Minibinder design against a Roadblock/LC7 domain-containing protein

The target is a Roadblock/LC7 domain-containing protein from Actinomycetota.

Target sequence: MMPNEALADLLDLSAQVRDVAILGESGFVLASSGTVEQGERLARVAAGLLDAAGDVRPAGEVSRIEVRYDGATVFLVRERGRVAIATANPDSVAGLMIYDLRTMLSQIDATPSARPSRKKGQDASDA

Starting binder sequence: MITLTPKLRDKLQEVLEYILEQSGDSAVIVSITGRFHEERYDFRIELDNGRIAYVSIYKEYRKRN

Predicted starting complex, target first:
Amino acid sequence: MMPNEALADLLDLSAQVRDVAILGESGFVLASSGTVEQGERLARVAAGLLDAAGDVRPAGEVSRIEVRYDGATVFLVRERGRVAIATANPDSVAGLMIYDLRTMLSQIDATPSARPSRKKGQDASDA
Amino acid sequence: MITLTPKLRDKLQEVLEYILEQSGDSAVIVSITGRFHEERYDFRIELDNGRIAYVSIYKEYRKRN
């Protein structure tokens, strides 16, 4: 499933979510709700939070971040090398939001059908 | 023994600014009180508008590596 399709499914199913952005491993926006500018801003917030939180000792992979404020909540989840960040209603249920966001991420390229001819020679540029 | 870096404080301010702007508000962090359990960091953030925000950062402890 394409990132835009997975995001649309989330917005359809979740009554609590407001804005959402999906980021790839490098922090690029794969999909977002609202305007492009707003999606890019939300993505920068997510990437910055993950980077800063990763610096905190002890070592460990940041799996999720939850923010609760009187007027809104924010949820950030990491799944399979992708990140989702969403804003939601202040009374949103964290367990449900985290589950929905992770489900959305798992639908993107859930199949390894994206072996796009793998390589056309031996330019398997490793990194 | 949480280390509250200037970078983390700045990024917490940025996320709060994002949600505040959507409701027409603005506020600046006045103080942050943090504590942690073994796999979760909890922050209580006081804003200059008199409101409190709560942040939880979850890390998965990896038994290998």
């Amino acid at each position: 499933m394409m990132p835009n399709e997975a995001l649309a499914d989330l917005l359809d199913l979740s009554a609590q979510v407001r804005d959402v952005a999906i980021l790839g491993e490098s922090g690029f926006v794969l999909a977002s709700s609202g305007t492009v500018e707003q999606g890019e801003r939300l993505a920068r917030v997510a990437a910055g939070l993950l980077d800063a939180a990763g610096d905190v000792r002890p070592a460990g992979e940041v799996s999720r971040i939850e923010v609760r404020y009187d007027g809104a909540t924010v949820f950030l989840v990491r799944e399979r090398g992708r990140v989702a960040i969403a804003t939601a209603n202040p009374d949103s249920v964290a367990g449900l939001m985290i589950y929905d966001l992770r489900t959305m991420l798992s639908q993107i390229d859930a199949t390894p059908s994206a072996r796009p001819s793998r390589k056309k020679g031996q330019d398997a540029s490793d990194a | 023994m949480i280390t509250l870096t200037p970078k983390l404080r700045d990024k917490l301010q940025e996320v709060l600014e994002y949600i505040l702007e959507q409701s027409g508000d603005s506020a600046v962090i006045v103080s942050i009180t943090g504590r942690f359990h073994e796999e979760r960091y909890d922050f209580r953030i006081e804003l200059d508008n008199g409101r409190i925000a709560y942040v939880s950062i979850y890390k998965e402890y990896r038994k290998r590596n």

All structures and outcomes described here are computed predictions, and none has been confirmed by experiment.

The first variant, R51Q+E60L, leaves predicted binding unchanged from the starting design. On the binder's third strand, Arg51 gives up a salt bridge with the target's Asp70, while the new Gln51 stays against target Tyr69 and hydrogen bonds to it. Leu60 keeps the backbone pairing that Glu60 makes with target Glu61, which needs no particular side chain. The starting design remains the running best.

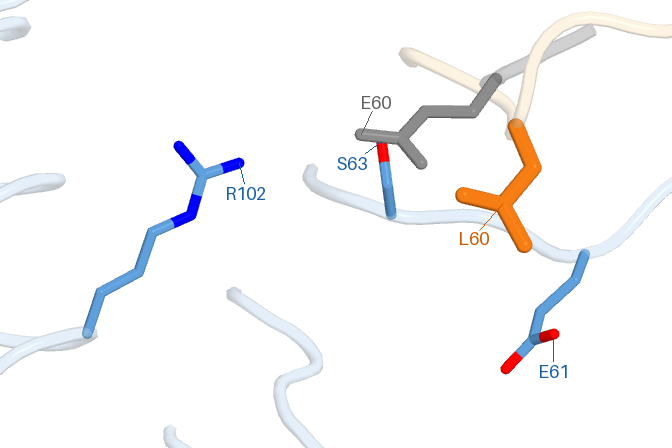
E60L near target Glu61, Ser63 and Arg102, with the old side chain in gray, the new one in orange and target residues in blue. Throughout, dashed lines are the polar contacts of just the one model drawn; the text goes by what most predictions agree on, which may be fewer bonds.

K7E+L20V+E21K+Y54P is predicted to be deleterious and is dropped. The charge reversals in the binder's helix remove the salt bridges from Lys7 to target Asp51 and Asp55 and from Glu21 to target Arg41, and Lys21 now sits near a like charge. Val20 still touches target Tyr69. Pro54 retains a backbone hydrogen bond to target Arg68, although proline generally suits strands poorly. Repulsion and strand strain are both plausible causes.

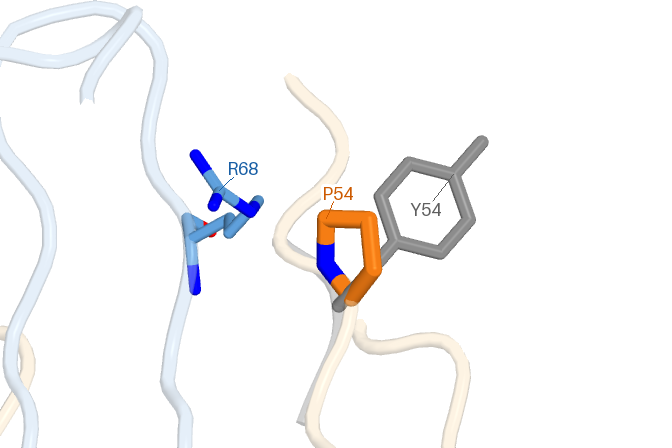
Y54P beside target Arg68.

With L16K+L20I, predicted affinity is lower, and neither mutation is kept. Binder Leu16 only grazes target Val67, and Lys16 makes no lasting contact, while Ile20 meets target Tyr69 as leucine does. Nearby helix contacts shift, with binder Val15 losing target Val45 and binder Tyr18 gaining it. A charge at a hydrophobic position may disturb how the helix sits, but the direct contacts explain little.

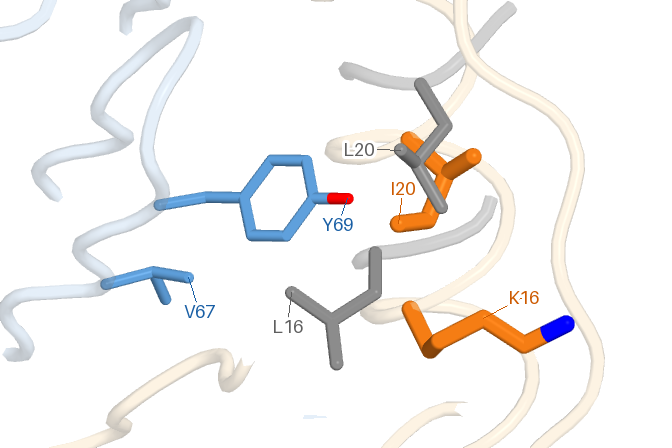
L16K and L20I with target Val67 and Tyr69.

K11D+Y18I is predicted to be neutral, so the running best stands. In the binder's helix, Asp11 still lies against target Gly48 and Leu49 but no longer reaches Ala52. Ile18 gives up the tyrosine's hydrogen bond to target Asp19 and its contacts with Gln38 and Thr87, keeps Arg41 and Leu42, and adds Val45. A branched hydrophobic side chain apparently serves here about as well as the ring.

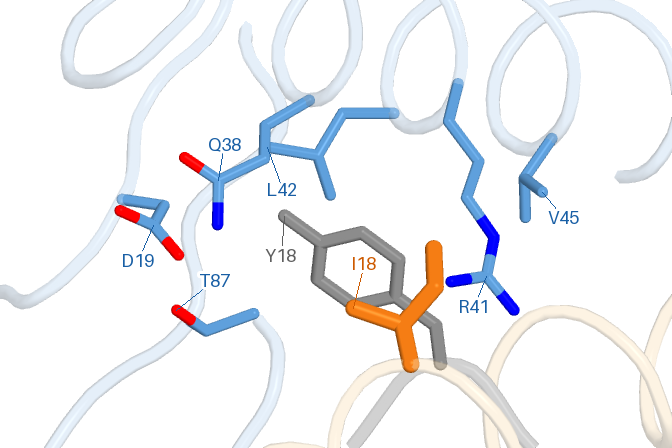
Y18I among target Asp19, Gln38, Arg41, Leu42, Val45 and Thr87.

V15E+Y18N+R51A+V55M brings a large predicted loss and is discarded. Binder Val15 rests on a hydrophobic patch of target Val45, Leu49 and Val74, whereas Glu15 puts a carboxylate against Gly48 and Leu49. Asn18 loses the tyrosine's contacts and only brushes Val45. On the third strand, Ala51 gives up target Tyr69 and the Asp70 salt bridge, while Met55 keeps Val67 and adds Ile65. Since other replacements at 18 and 51 are tolerated, the likeliest explanation is that Glu15 and Asn18 make the helix face too polar, though no mutation is isolated.

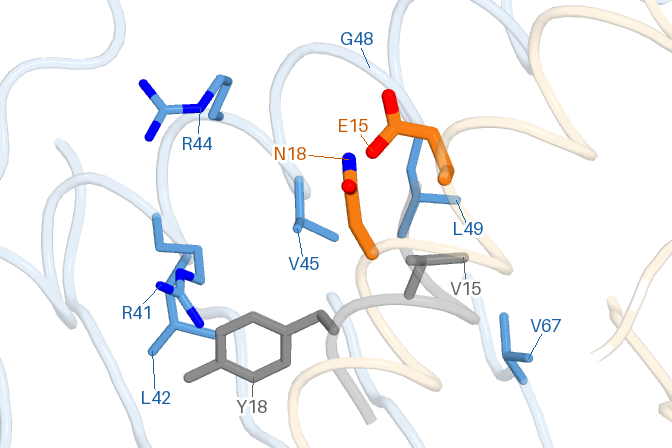
V15E and Y18N with target Arg41, Leu42, Val45, Gly48, Leu49 and Val67.

Predicted binding is unchanged by L12F+I19V+Y41F+R51K, which is not carried forward. In the binder's helix, Phe12 makes fuller contact with target Leu49 than leucine does, while the shorter Val19 keeps Tyr69 and Ala72 but loses Val74. On the second strand, Phe41 stays against target Val56 and Pro58 without the hydroxyl that bonds to the Arg57 backbone. Lys51 preserves the Asp70 salt bridge. Each swap is conservative, and small effects may cancel.

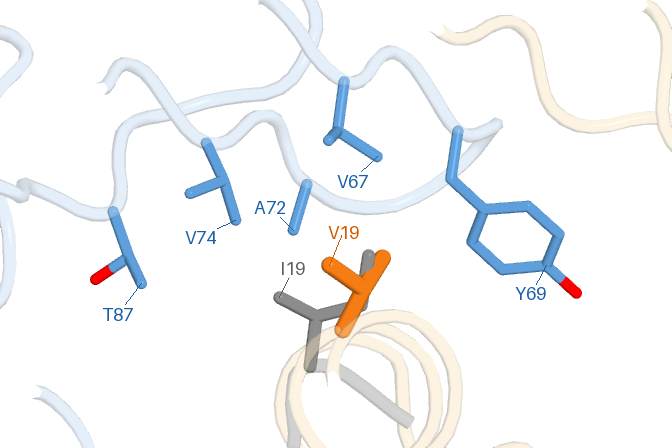
I19V with target Val67, Tyr69, Ala72, Val74 and Thr87.

M1D+F36Y gives a predicted gain and becomes the running best. The binder's first residue has no persistent target contact as either methionine or aspartate. Phe36, on the first strand, has none either, but Tyr36 reaches Pro58 in a target loop. Aromatic rings pair well with proline, so this contact is a plausible source of the gain, although an indirect contribution from Asp1 cannot be excluded.

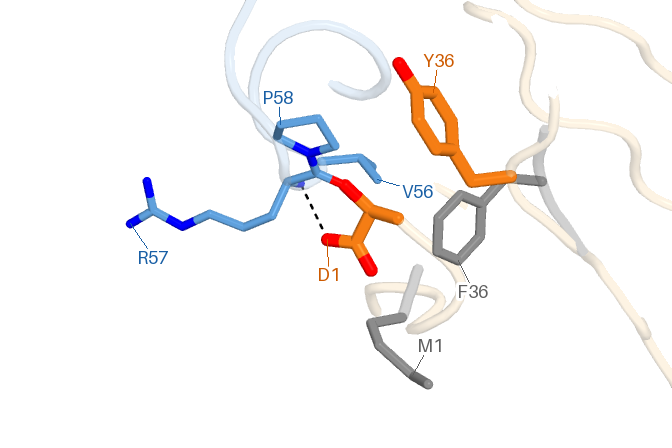
M1D and F36Y, with target Val56, Arg57 and Pro58.

D1Y+E60L reduces predicted binding relative to the new running best and is dropped. Binder Tyr1 stays clear of the target. Leu60 keeps the backbone pairing with target Glu61, removes the like charge beside it and touches Ser63. These contacts do not account for the loss. E60L is neutral alongside R51Q, so the cause may lie at position 1 or in the changed background.

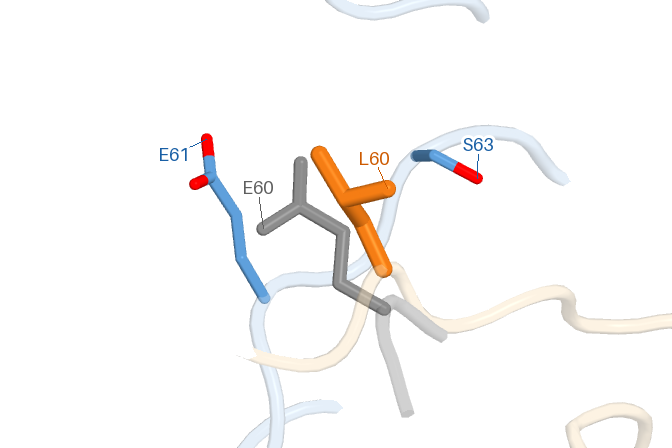
E60L beside target Glu61 and Ser63.

Predicted affinity is lower for D1M+K7S+L8A+L47F, and the running best is retained. Binder Met1 makes no contact. In the helix, Ser7 is too short for the salt bridges to target Asp51 and Asp55, and Ala8 touches Asp55 where leucine covers Ala52. On the second strand, Phe47 meets target Tyr69 as Leu47 does. Farther along the helix, Val15 loses target Val74 and Tyr18 loses its bond to Asp19, suggesting that the smaller side chains let the helix shift.

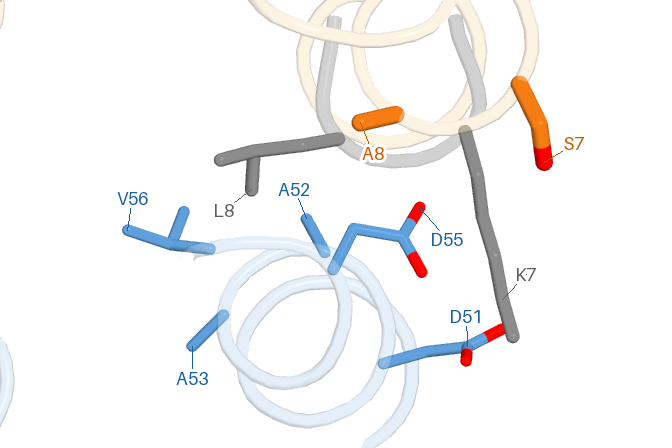
K7S and L8A with target Asp51, Ala52, Ala53, Asp55 and Val56.

Y41F+Y58F is predicted to be neutral and is not adopted. Each mutation removes a hydroxyl, so binder residue 41 loses its hydrogen bond to the target's Arg57 backbone, and residue 58, on the third strand, loses a side-chain bond to Arg64. Phe41 still lies along target Val56 to Pro58, and Phe58 keeps its backbone pairing and its contacts with Arg64 and Glu66. Both hydroxyls appear dispensable.

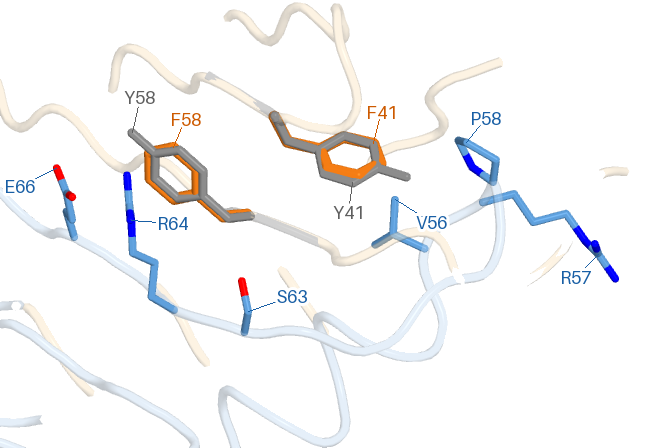
Y41F and Y58F with target Val56, Arg57, Pro58, Ser63, Arg64 and Glu66.

Y58F+E60K makes no difference to predicted binding, and the running best stays. Binder Phe58 again holds the ring's place against target Arg64 and Glu66. Lys60 removes the like-charge pairing with target Glu61 but forms no salt bridge, keeping the backbone bond and touching Ser63. Charge at this end of the strand seems to matter little.

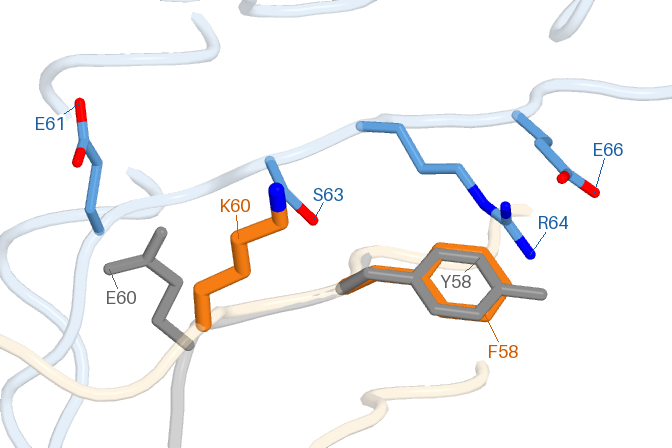
Y58F and E60K with target Glu61, Ser63, Arg64 and Glu66.

For D1N+Y58F, predicted affinity is about the same, so neither mutation is taken up. Binder Asn1, like Asp1, stays off the target, and Phe58 again loses only the hydroxyl's bond to target Arg64. A negative charge at position 1 therefore seems unnecessary.

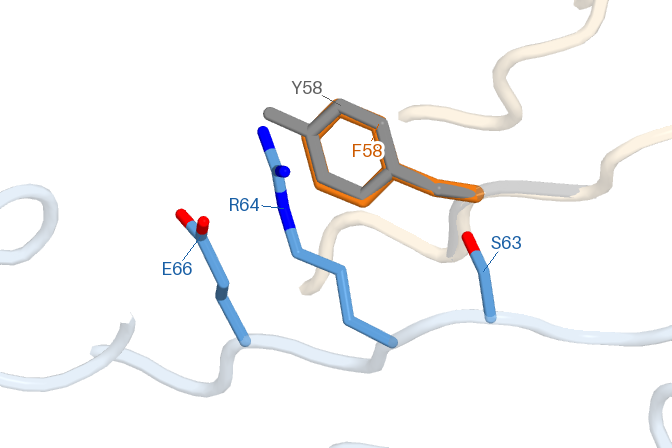
Y58F with target Ser63, Arg64 and Glu66.

L20F+A53Q sharply reduces predicted binding and is discarded. Binder Phe20 remains against target Tyr69. On the third strand, Ala53 only skims target Arg68 and Tyr69, while the longer Gln53 presses against Val67 and Tyr69. Meanwhile binder Val15 loses target Val45 and Val74, and Lys11 loses Leu49. Extra bulk around Tyr69 may lever the helix off its hydrophobic patch, and either mutation could be responsible.

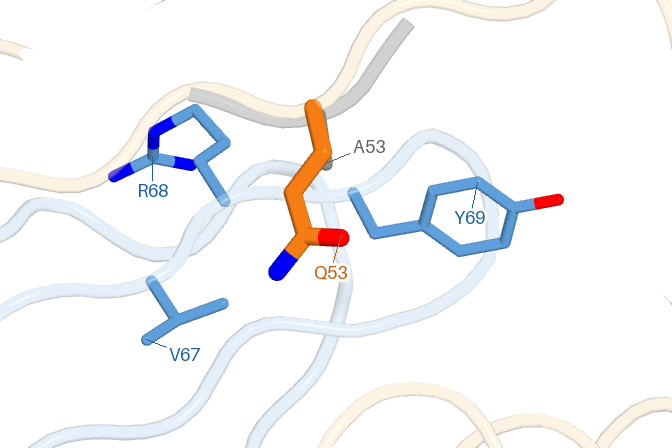
A53Q with target Val67, Arg68 and Tyr69.

A large predicted loss follows K7F+I19E+K59F+R62H, which is also dropped. Binder Phe7 touches target Asp51 and Ala52 without the lysine's salt bridges, and Glu19 places a charge against hydrophobic Ala72 and Val74. On the third strand, Lys59 hydrogen bonds to the backbone of target Ala53, Gly54, Val56 and Pro58, probably capping the carbonyls at the end of the target's helix. Phe59 occupies the area but cannot make these bonds, and binder Tyr36 loses Pro58 as well. Neither Arg62 nor His62 engages the target. The lost cap and the charge at 19 are the most likely causes.

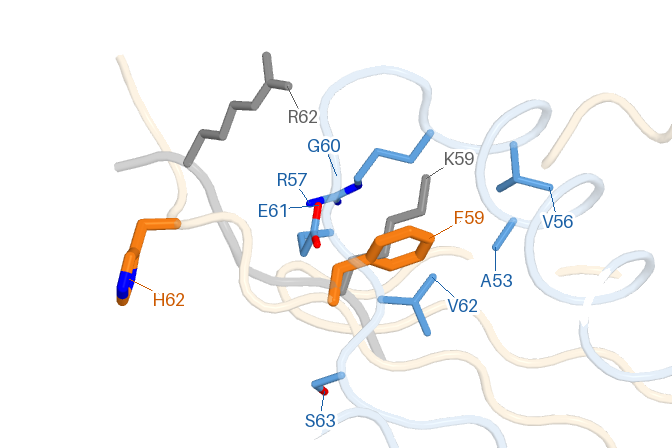
K59F and R62H, with target Ala53, Val56, Arg57, Gly60, Glu61 and Val62.

K7I+R62K leaves predicted binding unchanged and is not kept. Binder Ile7 loses the salt bridges to target Asp51 and Asp55 and only grazes Ala52, while Lys62, in a binder loop, just brushes target Ala59. The salt bridges thus appear expendable, and their removal alone is unlikely to explain the losses in the other variants that replace Lys7.

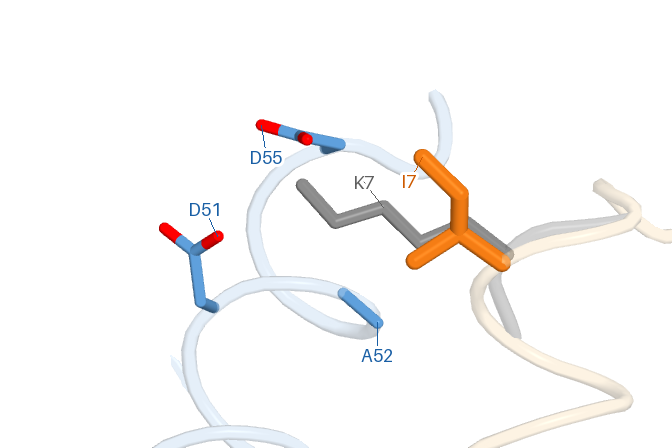
K7I with target Asp51, Ala52 and Asp55.

K11A+L12F+Y41L+Y58F is predicted to be beneficial and becomes the running best. In the binder's helix, Ala11 keeps only target Leu49 of the lysine's contacts, Phe12 settles against that same leucine, and Val15 gains target Val67. Leu41 retains only target Val56, but Tyr36 takes over the hydrogen bond to the Arg57 backbone and lies against that residue. Phe58 behaves as before. L12F and Y58F both occur in neutral variants, so the gain may come from K11A, Y41L or the combination, perhaps by letting the helix and Tyr36 fit more closely.

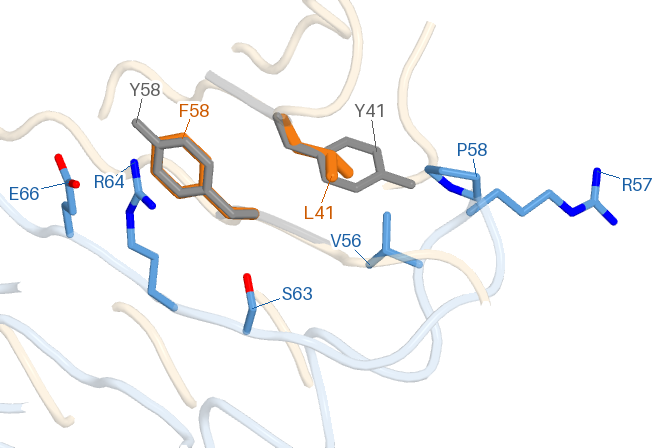
Y41L and Y58F with target Val56, Arg57, Pro58, Ser63, Arg64 and Glu66.

The best design overall carries M1D+K11A+L12F+F36Y+Y41L+Y58F. Its predicted binding is improved over the starting design, and its interface is modelled with confidence.

Final binder sequence: DITLTPKLRDAFQEVLEYILEQSGDSAVIVSITGRYHEERLDFRIELDNGRIAYVSIFKEYRKRN

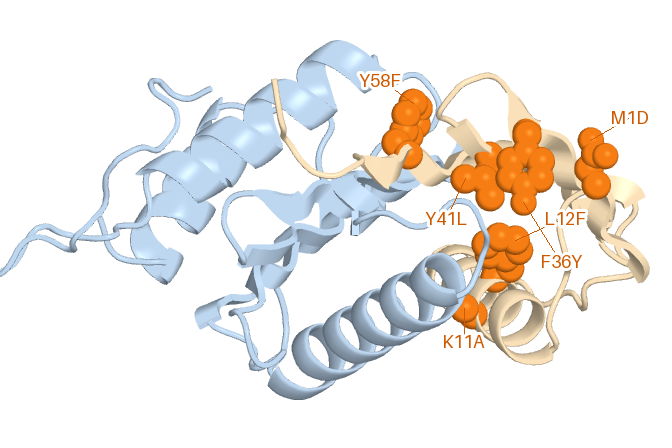
The whole final complex, with the target in pale blue, the binder in pale orange and side chains that differ from the start as orange spheres.

Against this target, the predictions favor a binder that pairs a strand with the target's Glu61 to Arg68 and lays a hydrophobic helix face over its Val45, Leu49, Val67 and Val74. On the helix, the favored pattern is valine at binder position 15, an aliphatic residue at 19 and tyrosine or isoleucine at 18, with Ala11 and Phe12 against target Leu49 in the best design. The strand pairs through the backbone of binder residues 54, 56, 58 and 60, with Val55 and Ile57 supplying hydrophobic contact and either aromatic residue tried serving at 58. At the target's Ala53 to Pro58, the predictions favor the hydrogen bonds of binder Lys59 and Tyr36, with a hydrophobic residue at 41.

The salt bridges from binder positions 7 and 51 appear optional, as does the charge at 60. The predictions disfavor variants with charges at 15, 16 or 19, a small polar residue at 18, added bulk at 20 and 53 around target Tyr69, proline in the paired strand, a like charge beside target Arg41, or loss of Lys59. These mutations all occur in combinations, so each is a likely liability whose individual effect is unknown.